# Nanobody substitutions against a YkgJ family cysteine cluster protein

The target was a YkgJ family cysteine cluster protein from a Nitrospirota bacterium: MSGDKKKQMTEAGCEGCPALCCSDLEESILRPTTNQDVENLRWQLHFESMKVFIRNSRWYLLTLGRCMYLGDDNFCTIYEKRHSTCREHMPPDCERYGEIYDVVFDTPDDLTRYIEKEKACKKRRAKAVKKKKQERQG

The starting nanobody, numbered sequentially like the target, was: ELQLVESGGGLVQAGGSLTVSCAASGFSVEFNATHWSRQAPGKERELVATIKSDGSTNYADTVKGRFTISRDNAKNTLYLQMNSLKPEDTAMYYCARPGIRYYGRDYWGQGTQVTVSG

Co-folded model of the target and the binder:
């Protein structure tokens, strides 16, 4: 898109928006694989400003907060100097047009419950594969 | 794609019962909080019932003891069982998933109409 069309699209799509893209920090994180990984993530979830979510099989840590450069008019005060991450957030490819969260963890127990369900699911799949292999031999 | 589709609304006589349902896609009802809200003509939208990821529920005082929120995690579907219906329960009923961001918006279905006569 040309610079003029990109600018027009951002201005029109951002009108009335409470600056969702300039609020809260999403950070990609590794899937917890060890008991220590799970323990550490459970601890982070003690803090009300912290959430963990899964989107398209990827894990994210969400830290609630307001960007220091978000102006009173809900526009970025350093718009032309934005970090590349912020430049990628344009209507309709921004949080205003879709907050997609497959799974959300608000509490440490939410995380533990998910991990236990995931382990049980893997166990059932392994049994199903073994049973199908036995049936083909019979 | 995130979608919420309500169904099961209709006309029912006072004192009757009705269950409305909400088919969800694009997120897990098991691992997201969800709620039912309603809006009567000329009135503001009102929270009716919530269900959290851990299964805990909460109800508006106006419906306690009469309404039950539930879910079927395997079908990814939310339900509202409404008993002892009164004319004042007449409203458009919406299911929703709250936003988790500081300024995030709830995500709403299109609604299903419940009309209680008598």
């Amino acid at each position: 898109m040309s610079g003029d069309k990109k600018k027009q699209m951002t201005e029109a799509g951002c009108e009335g928006c409470p600056a969702l893209c300039c609020s809260d920090l999403e950070e990609s994180i590794l899937r917890p694989t060890t008991n220590q990984d799970v323990e550490n993530l459970r601890w982070q979830l003690h803090f009300e400003s912290m959430k963990v979510f899964i989107r398209n099989s990827r894990w994210y840590l969400l830290t609630l907060g307001r960007c220091m450069y978000l102006g009173d008019d809900n526009f970025c005060t350093i718009y032309e100097k934005r970090h590349s991450t912020c430049r990628e957030h344009m209507p309709p490819d921004c949080e205003r047009y879709g907050e997609i969260y497959d799974v959300v963890f608000d509490t440490p127990d939410d995380l533990t419950r998910y991990i236990e369900k995931e382990k049980a699911c893997k166990k059932r799949r392994a049994k199903a594969v073994k049973k199908k292999k036995q049936e083909r031999q019979g | 794609e995130l979608q919420l589709v309500e169904s099961g609304g209709g006309l029912v006589q006072a004192g009757g019962s009705l269950t409305v349902s909400c088919a969800a896609s694009g997120f897990s009802v098991e691992f997201n909080a969800t709620h039912w809200s309603r809006q009567a003509p000329g009135k503001e939208r009102e929270l009716v019932a919530t269900i959290k990821s851990d299964g805990s529920t909460n109800y508006a005082d106006t419906v306690k003891g009469r309404f039950t929120i539930s879910r079927d995690n395997a079908k990814n579907t939310l339900y509202l069982q409404m008993n002892s219906l009164k004319p004042e329960d007449t409203a458009m009923y919406y299911c929703a998933r709250p936003g988790i961001r500081y300024y995030g918006r709830d995500y709403w279905g299109q609604g299903t109409q419940v009309t209680v006569s008598g």

Every structure and binding outcome here came from computation, not from experiment.

## CDR1 and neighbouring loops

Round 1 tried N32T in CDR1, which was expected to hurt badly. N32 had hydrogen-bonded to the backbone of target D102, and the variant could not be placed reliably. The shorter, branched threonine probably could not reach that backbone.

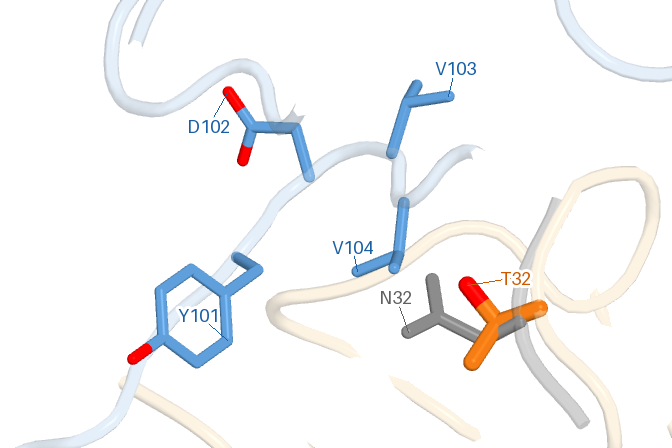
N32T beside target D102 and V104, with the old side chain gray, the new one orange and target residues blue. Only one of the repeated predictions is pictured each time, with dashes for its possible hydrogen bonds; the text follows the consensus of the predictions, so the two can differ.

Round 2, G26Y+S53D+Y103T, was also expected to hurt greatly. G26 had only grazed the target, the S53 backbone in CDR2 had bonded to target R113, and Y103 in CDR3 had lain against target P18 and S23 while bonding to R66. No dependable complex emerged, and the substitutions' effects could not be separated.

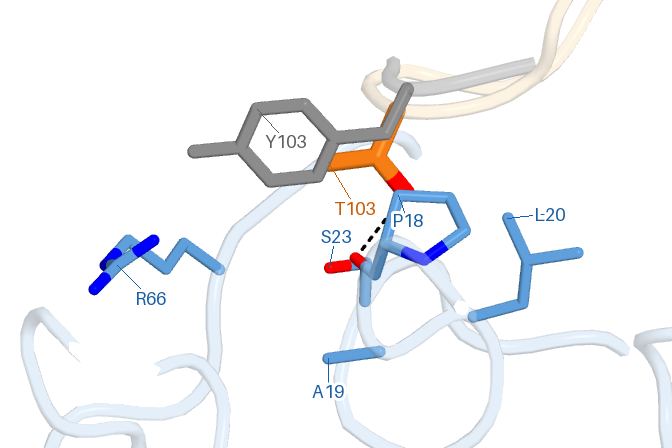
Y103T with target P18, S23 and R66.

In round 3, G26Y alone was predicted to make little difference. Like glycine, tyrosine merely brushed target I100 and D102. This suggested that the previous loss involved S53D, Y103T or the combination. The start remained the parent sequence.

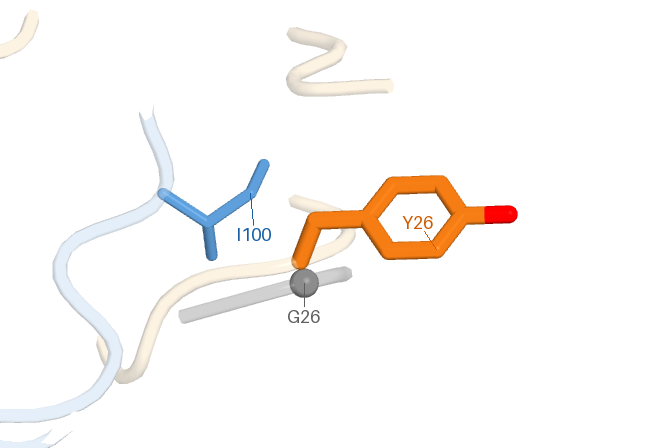
G26Y near target I100.

## The CDR3 contact surface

Round 4 introduced Y102R, which was expected to help and was carried forward. Tyrosine had offered only a backbone hydrogen bond to target D24. Arginine kept it, added a salt bridge to D24, bonded to the backbone of target S23 and lay against target L64 and G65. A long, positive side chain apparently suited an acidic residue with nonpolar surface beside it.

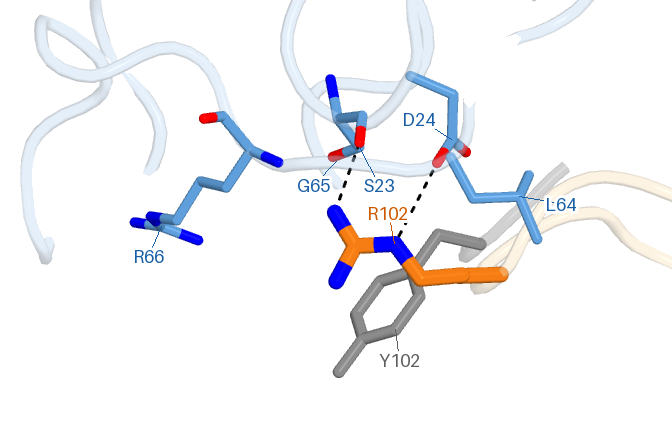
Y102R among target S23, D24, L64 and G65.

I100V, in round 5, was expected to hurt severely. Isoleucine had nestled among target K51, F53, L62, Y101 and V104, and the variant had no credible docked position. Valine is one carbon smaller and may have underfilled this largely hydrophobic patch.

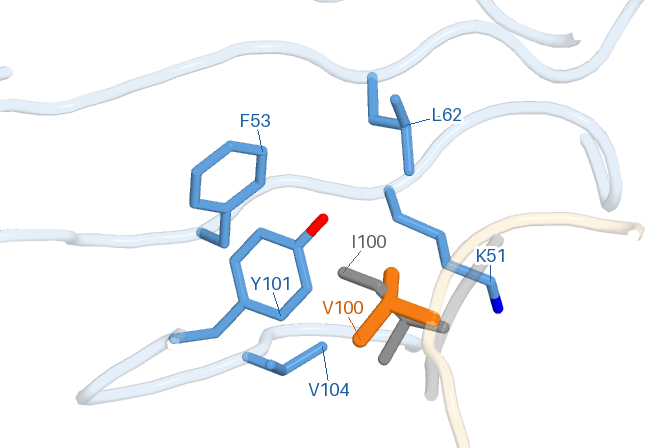
I100V against target K51, F53, L62, Y101 and V104.

Round 6 combined D54S+I100V+Y103G and was expected to hurt heavily. D54 had skimmed target D110 and R113, I100 had occupied the hydrophobic patch, and Y103 had rested on target P18 and S23. The complex became uncertain, but valine alone had already done that, so little could be learned about the other two.

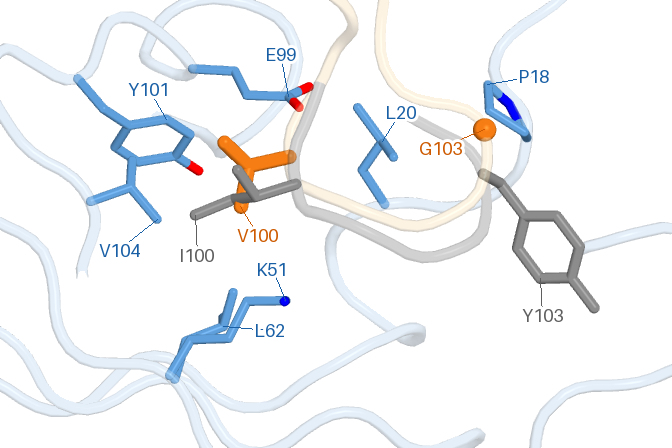
I100V and Y103G with target P18, L62, Y101 and V104.

F31L+R97E+R101H followed in round 7 and was expected to hurt a great deal. F31 had packed against target V103, Y114 and K117, R97 had sat near target E99, and R101 had formed salt bridges with target E26 and E95. No reliable structure resulted. Shrinking the aromatic residue and removing positive charge near glutamates were both plausible causes.

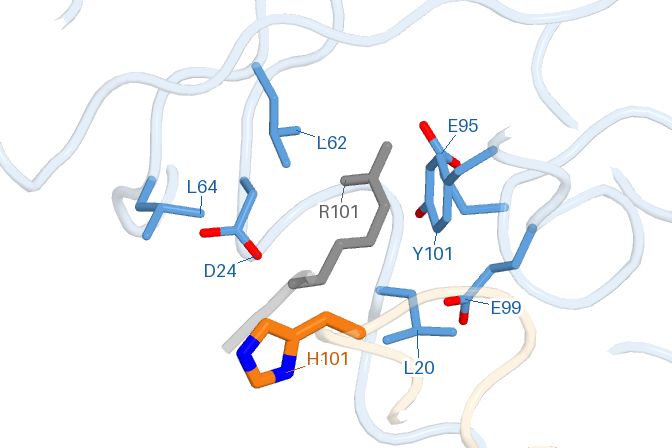
R101H, overlaid on the earlier design's pose, near target L62, E95 and E99.

Round 8 tested Y103E, which was expected to help and entered the parent sequence. Glutamate still touched target P18 but left S23. Meanwhile, the binder's I100 backbone gained a hydrogen bond to target E99, and its R101 settled against target D24. The benefit may have come from the loop resettling, since glutamate's own contacts did not explain it.

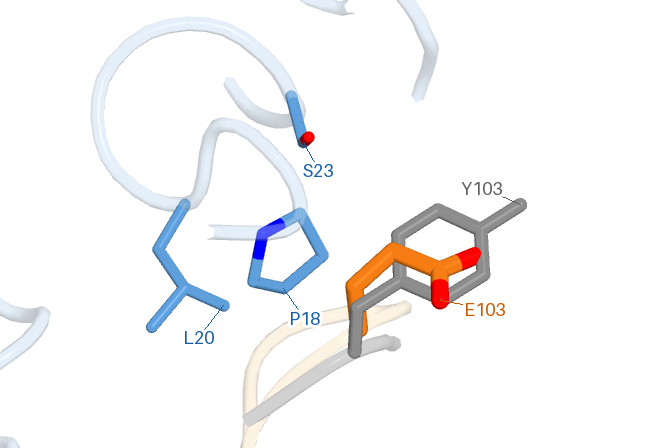
Y103E beside target P18, L20 and S23.

## Around the target's 99–105 segment and adjacent helix

In round 9, the CDR1 substitution F27H was expected to hurt. Phenylalanine had packed against target D102, which histidine scarcely reached. Although N32 and S53 gained hydrogen bonds, F31 lost its backbone pairing with target V104, and R101 lost its bond to target Y101. The larger, nonpolar ring may have kept CDR1 aligned with the target strand.

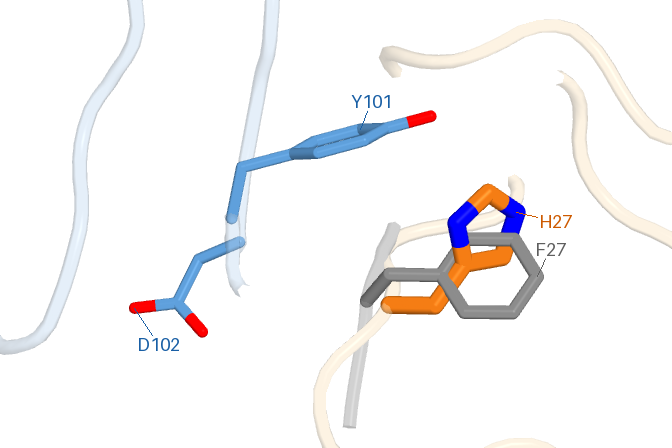
F27H next to target Y101 and D102.

S53Y, the round 10 substitution, was expected to hurt sharply. In this parent sequence, serine had made only glancing contact with target V104, D110 and R113. The variant found no convincing placement, perhaps because there was no room for a ring beside the helix.

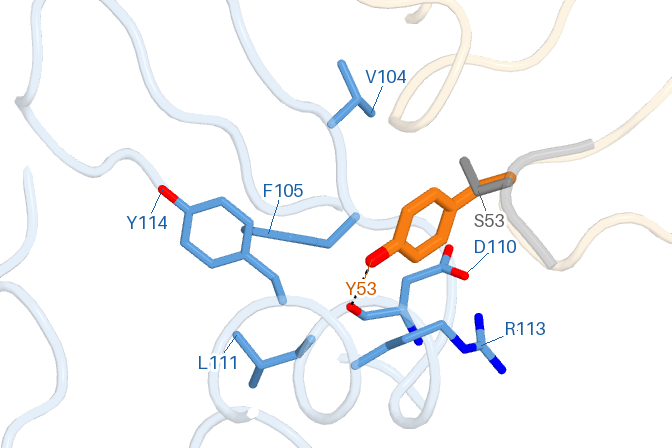
S53Y facing target V104, D110 and R113.

Round 11 made R97L, also expected to hurt badly. Arginine had hydrogen-bonded to the backbone of target E99, which a leucine side chain cannot do. With no trustworthy complex to inspect, losing that bond and a positive charge near an acidic loop was a likely explanation.

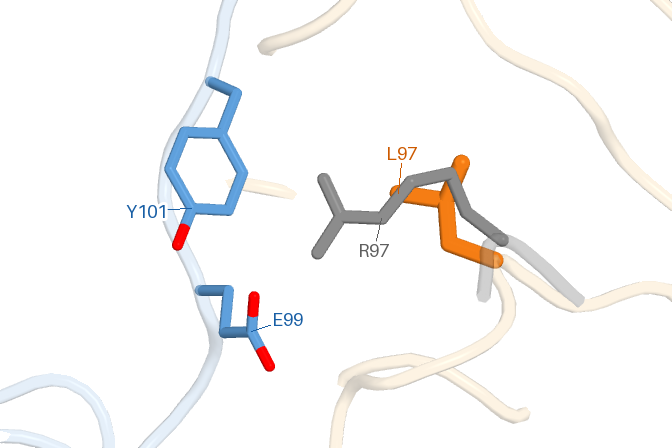
R97L, overlaid on the earlier design's pose, with target E99 and Y101.

Round 12 brought S28T+G99S+R101Y, which was expected to help, and all three were kept. T28 preserved serine's backbone pairing with target D102 and added further hydrogen bonding to it. S99 bonded to target E99, which glycine had hardly touched.

The binder's new Y101 gave up arginine's salt bridges to target E26 and E95 but hydrogen-bonded to target E26 and R55, while packing against target L20, L62, E99 and Y101. A neutral ring with a hydroxyl plausibly suited this mixture of nonpolar surface and opposite charges. Binder R97 and I100 also gained bonds to target Y101. No single substitution could be given the credit.

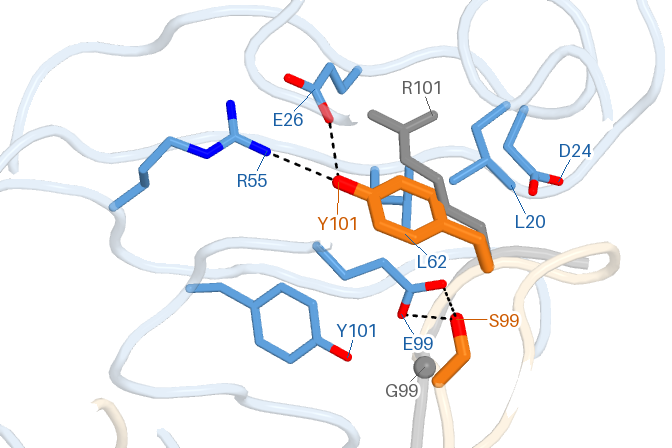
R101Y and G99S among target L20, E26, R55, L62 and E99.

In round 13, F27N+E30R+R97K was expected to hurt greatly. F27 had leaned on target D102, E30 had paired with target K117, and R97 had bonded to target E99 and Y101. The variant's placement was unresolved. Loss of the ring, repulsion between R30 and target K117, and lysine's shorter reach could each have contributed.

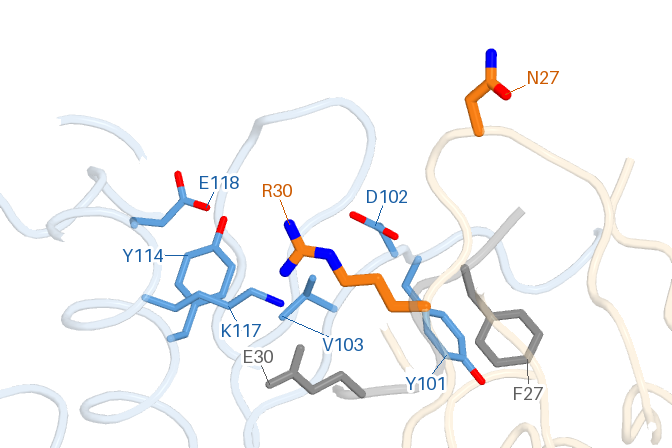
E30R and F27N, overlaid on the earlier design's pose, near target D102 and K117.

Round 14 repeated F27H on the newer parent sequence, where it was expected to hurt severely. Histidine made no lasting target contact, and neighbouring T28 lost its hydrogen bonds to target D102, including the backbone pairing. New bonds elsewhere did not compensate. As in round 9, phenylalanine seemed to support its neighbours' grip on the strand.

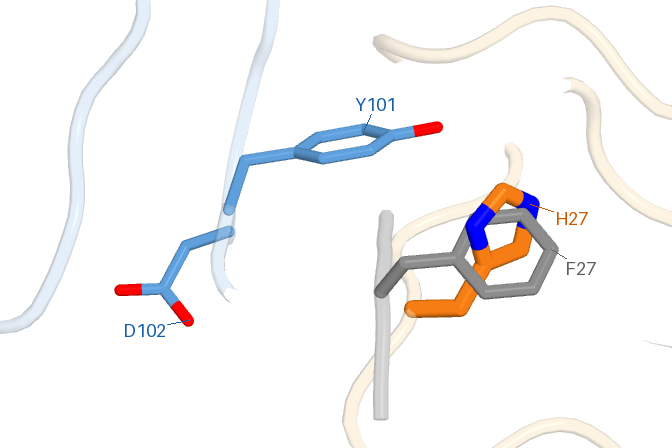
F27H with target Y101 and D102.

I100V returned in round 15 and was expected to hurt, though less drastically than before. Valine retained the packing against target K51, F53, L62, Y101 and V104, along with the backbone bond to target Y101. The binder's Y101, however, lost contact with that same target tyrosine. A looser fit in the patch would be consistent with both valine results.

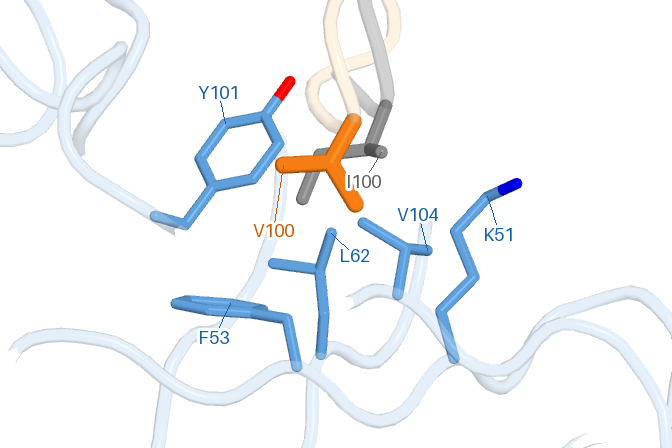
I100V surrounded by target K51, F53, L62, Y101 and V104.

## The flanks, near target P18 and K117

Round 16 tried E103H, expected neither to help nor to hurt, so glutamate stayed. E103 had by now been resting on target S23, whereas histidine rested on target P18. The negative charge therefore seemed dispensable.

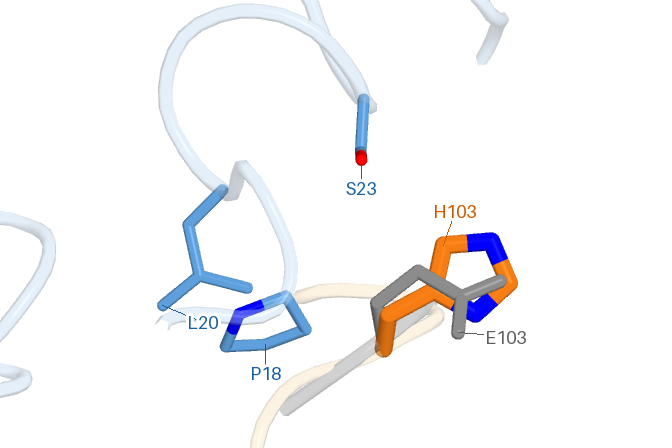
E103H near target P18, L20 and S23.

E30D, in round 17, left predicted binding about the same and was not kept. Aspartate lost glutamate's packing against target K117 but retained the salt bridge and formed another with target R113. Binder R71 also came close to that arginine, possibly offsetting the gain. Either acid appeared to suit this basic stretch of helix.

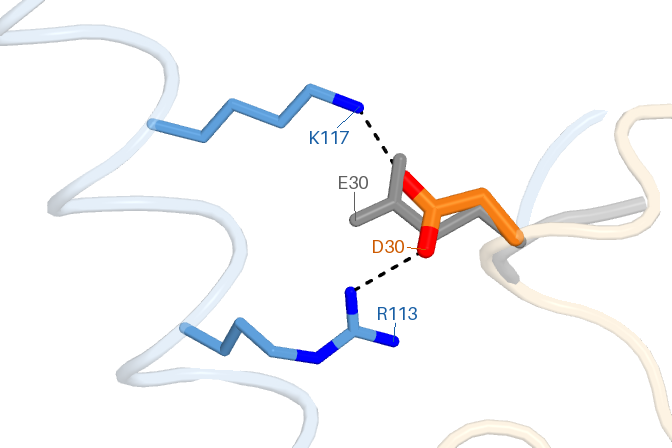
E30D with target R113 and K117.

Round 18 combined F31W+P98N+R102H and was expected to hurt. Tryptophan kept the backbone pairing with target V104 and reached target F105, but both it and E30 lost packing against target K117. N98, like proline, only grazed target Y101. H102 kept just the backbone bond to target D24, without arginine's salt bridge or packing. That loss fitted the lesson of round 4, although the substitution was not tested alone.

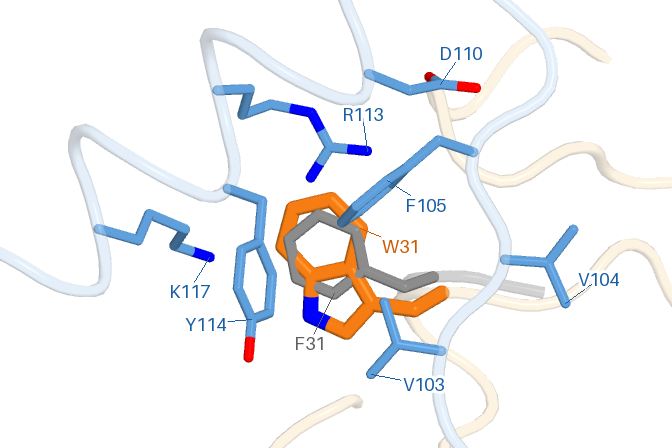
F31W among target V103, F105, R113, Y114 and K117.

## The whole interface

The best design came from round 12 and carried S28T+G99S+R101Y+Y102R+Y103E. Its predicted binding ranked far above the start's, with moderate confidence in the modelled interface.

Its sequence was: ELQLVESGGGLVQAGGSLTVSCAASGFTVEFNATHWSRQAPGKERELVATIKSDGSTNYADTVKGRFTISRDNAKNTLYLQMNSLKPEDTAMYYCARPSIYREGRDYWGQGTQVTVSG

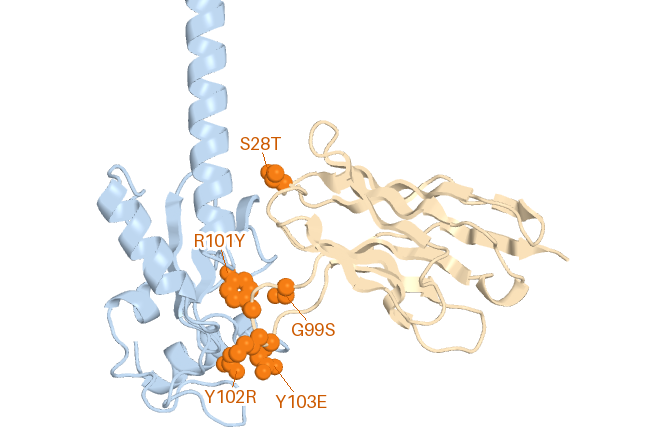
The final complex, with the target pale blue, the binder pale orange and side chains that differ from the start as orange spheres.

The predictions favored a CDR1 paired with the backbone of target D102 and V104, supported by phenylalanine at 27 and asparagine at 32. F31 and an acid at 30 met the adjacent helix. In CDR3, they favored arginine at 97 for hydrogen bonding, isoleucine at 100 for the hydrophobic patch and arginine at 102 for target D24. The hydroxyl-bearing T28, S99 and Y101 were favored as a set.

Binder position 26 tolerated tyrosine, and 103 accepted glutamate or histidine. The substitutions predicted to be worth avoiding were a smaller polar ring at 27, threonine at 32, a bulky ring at 53, leucine at 97 and even a slightly smaller side chain at 100.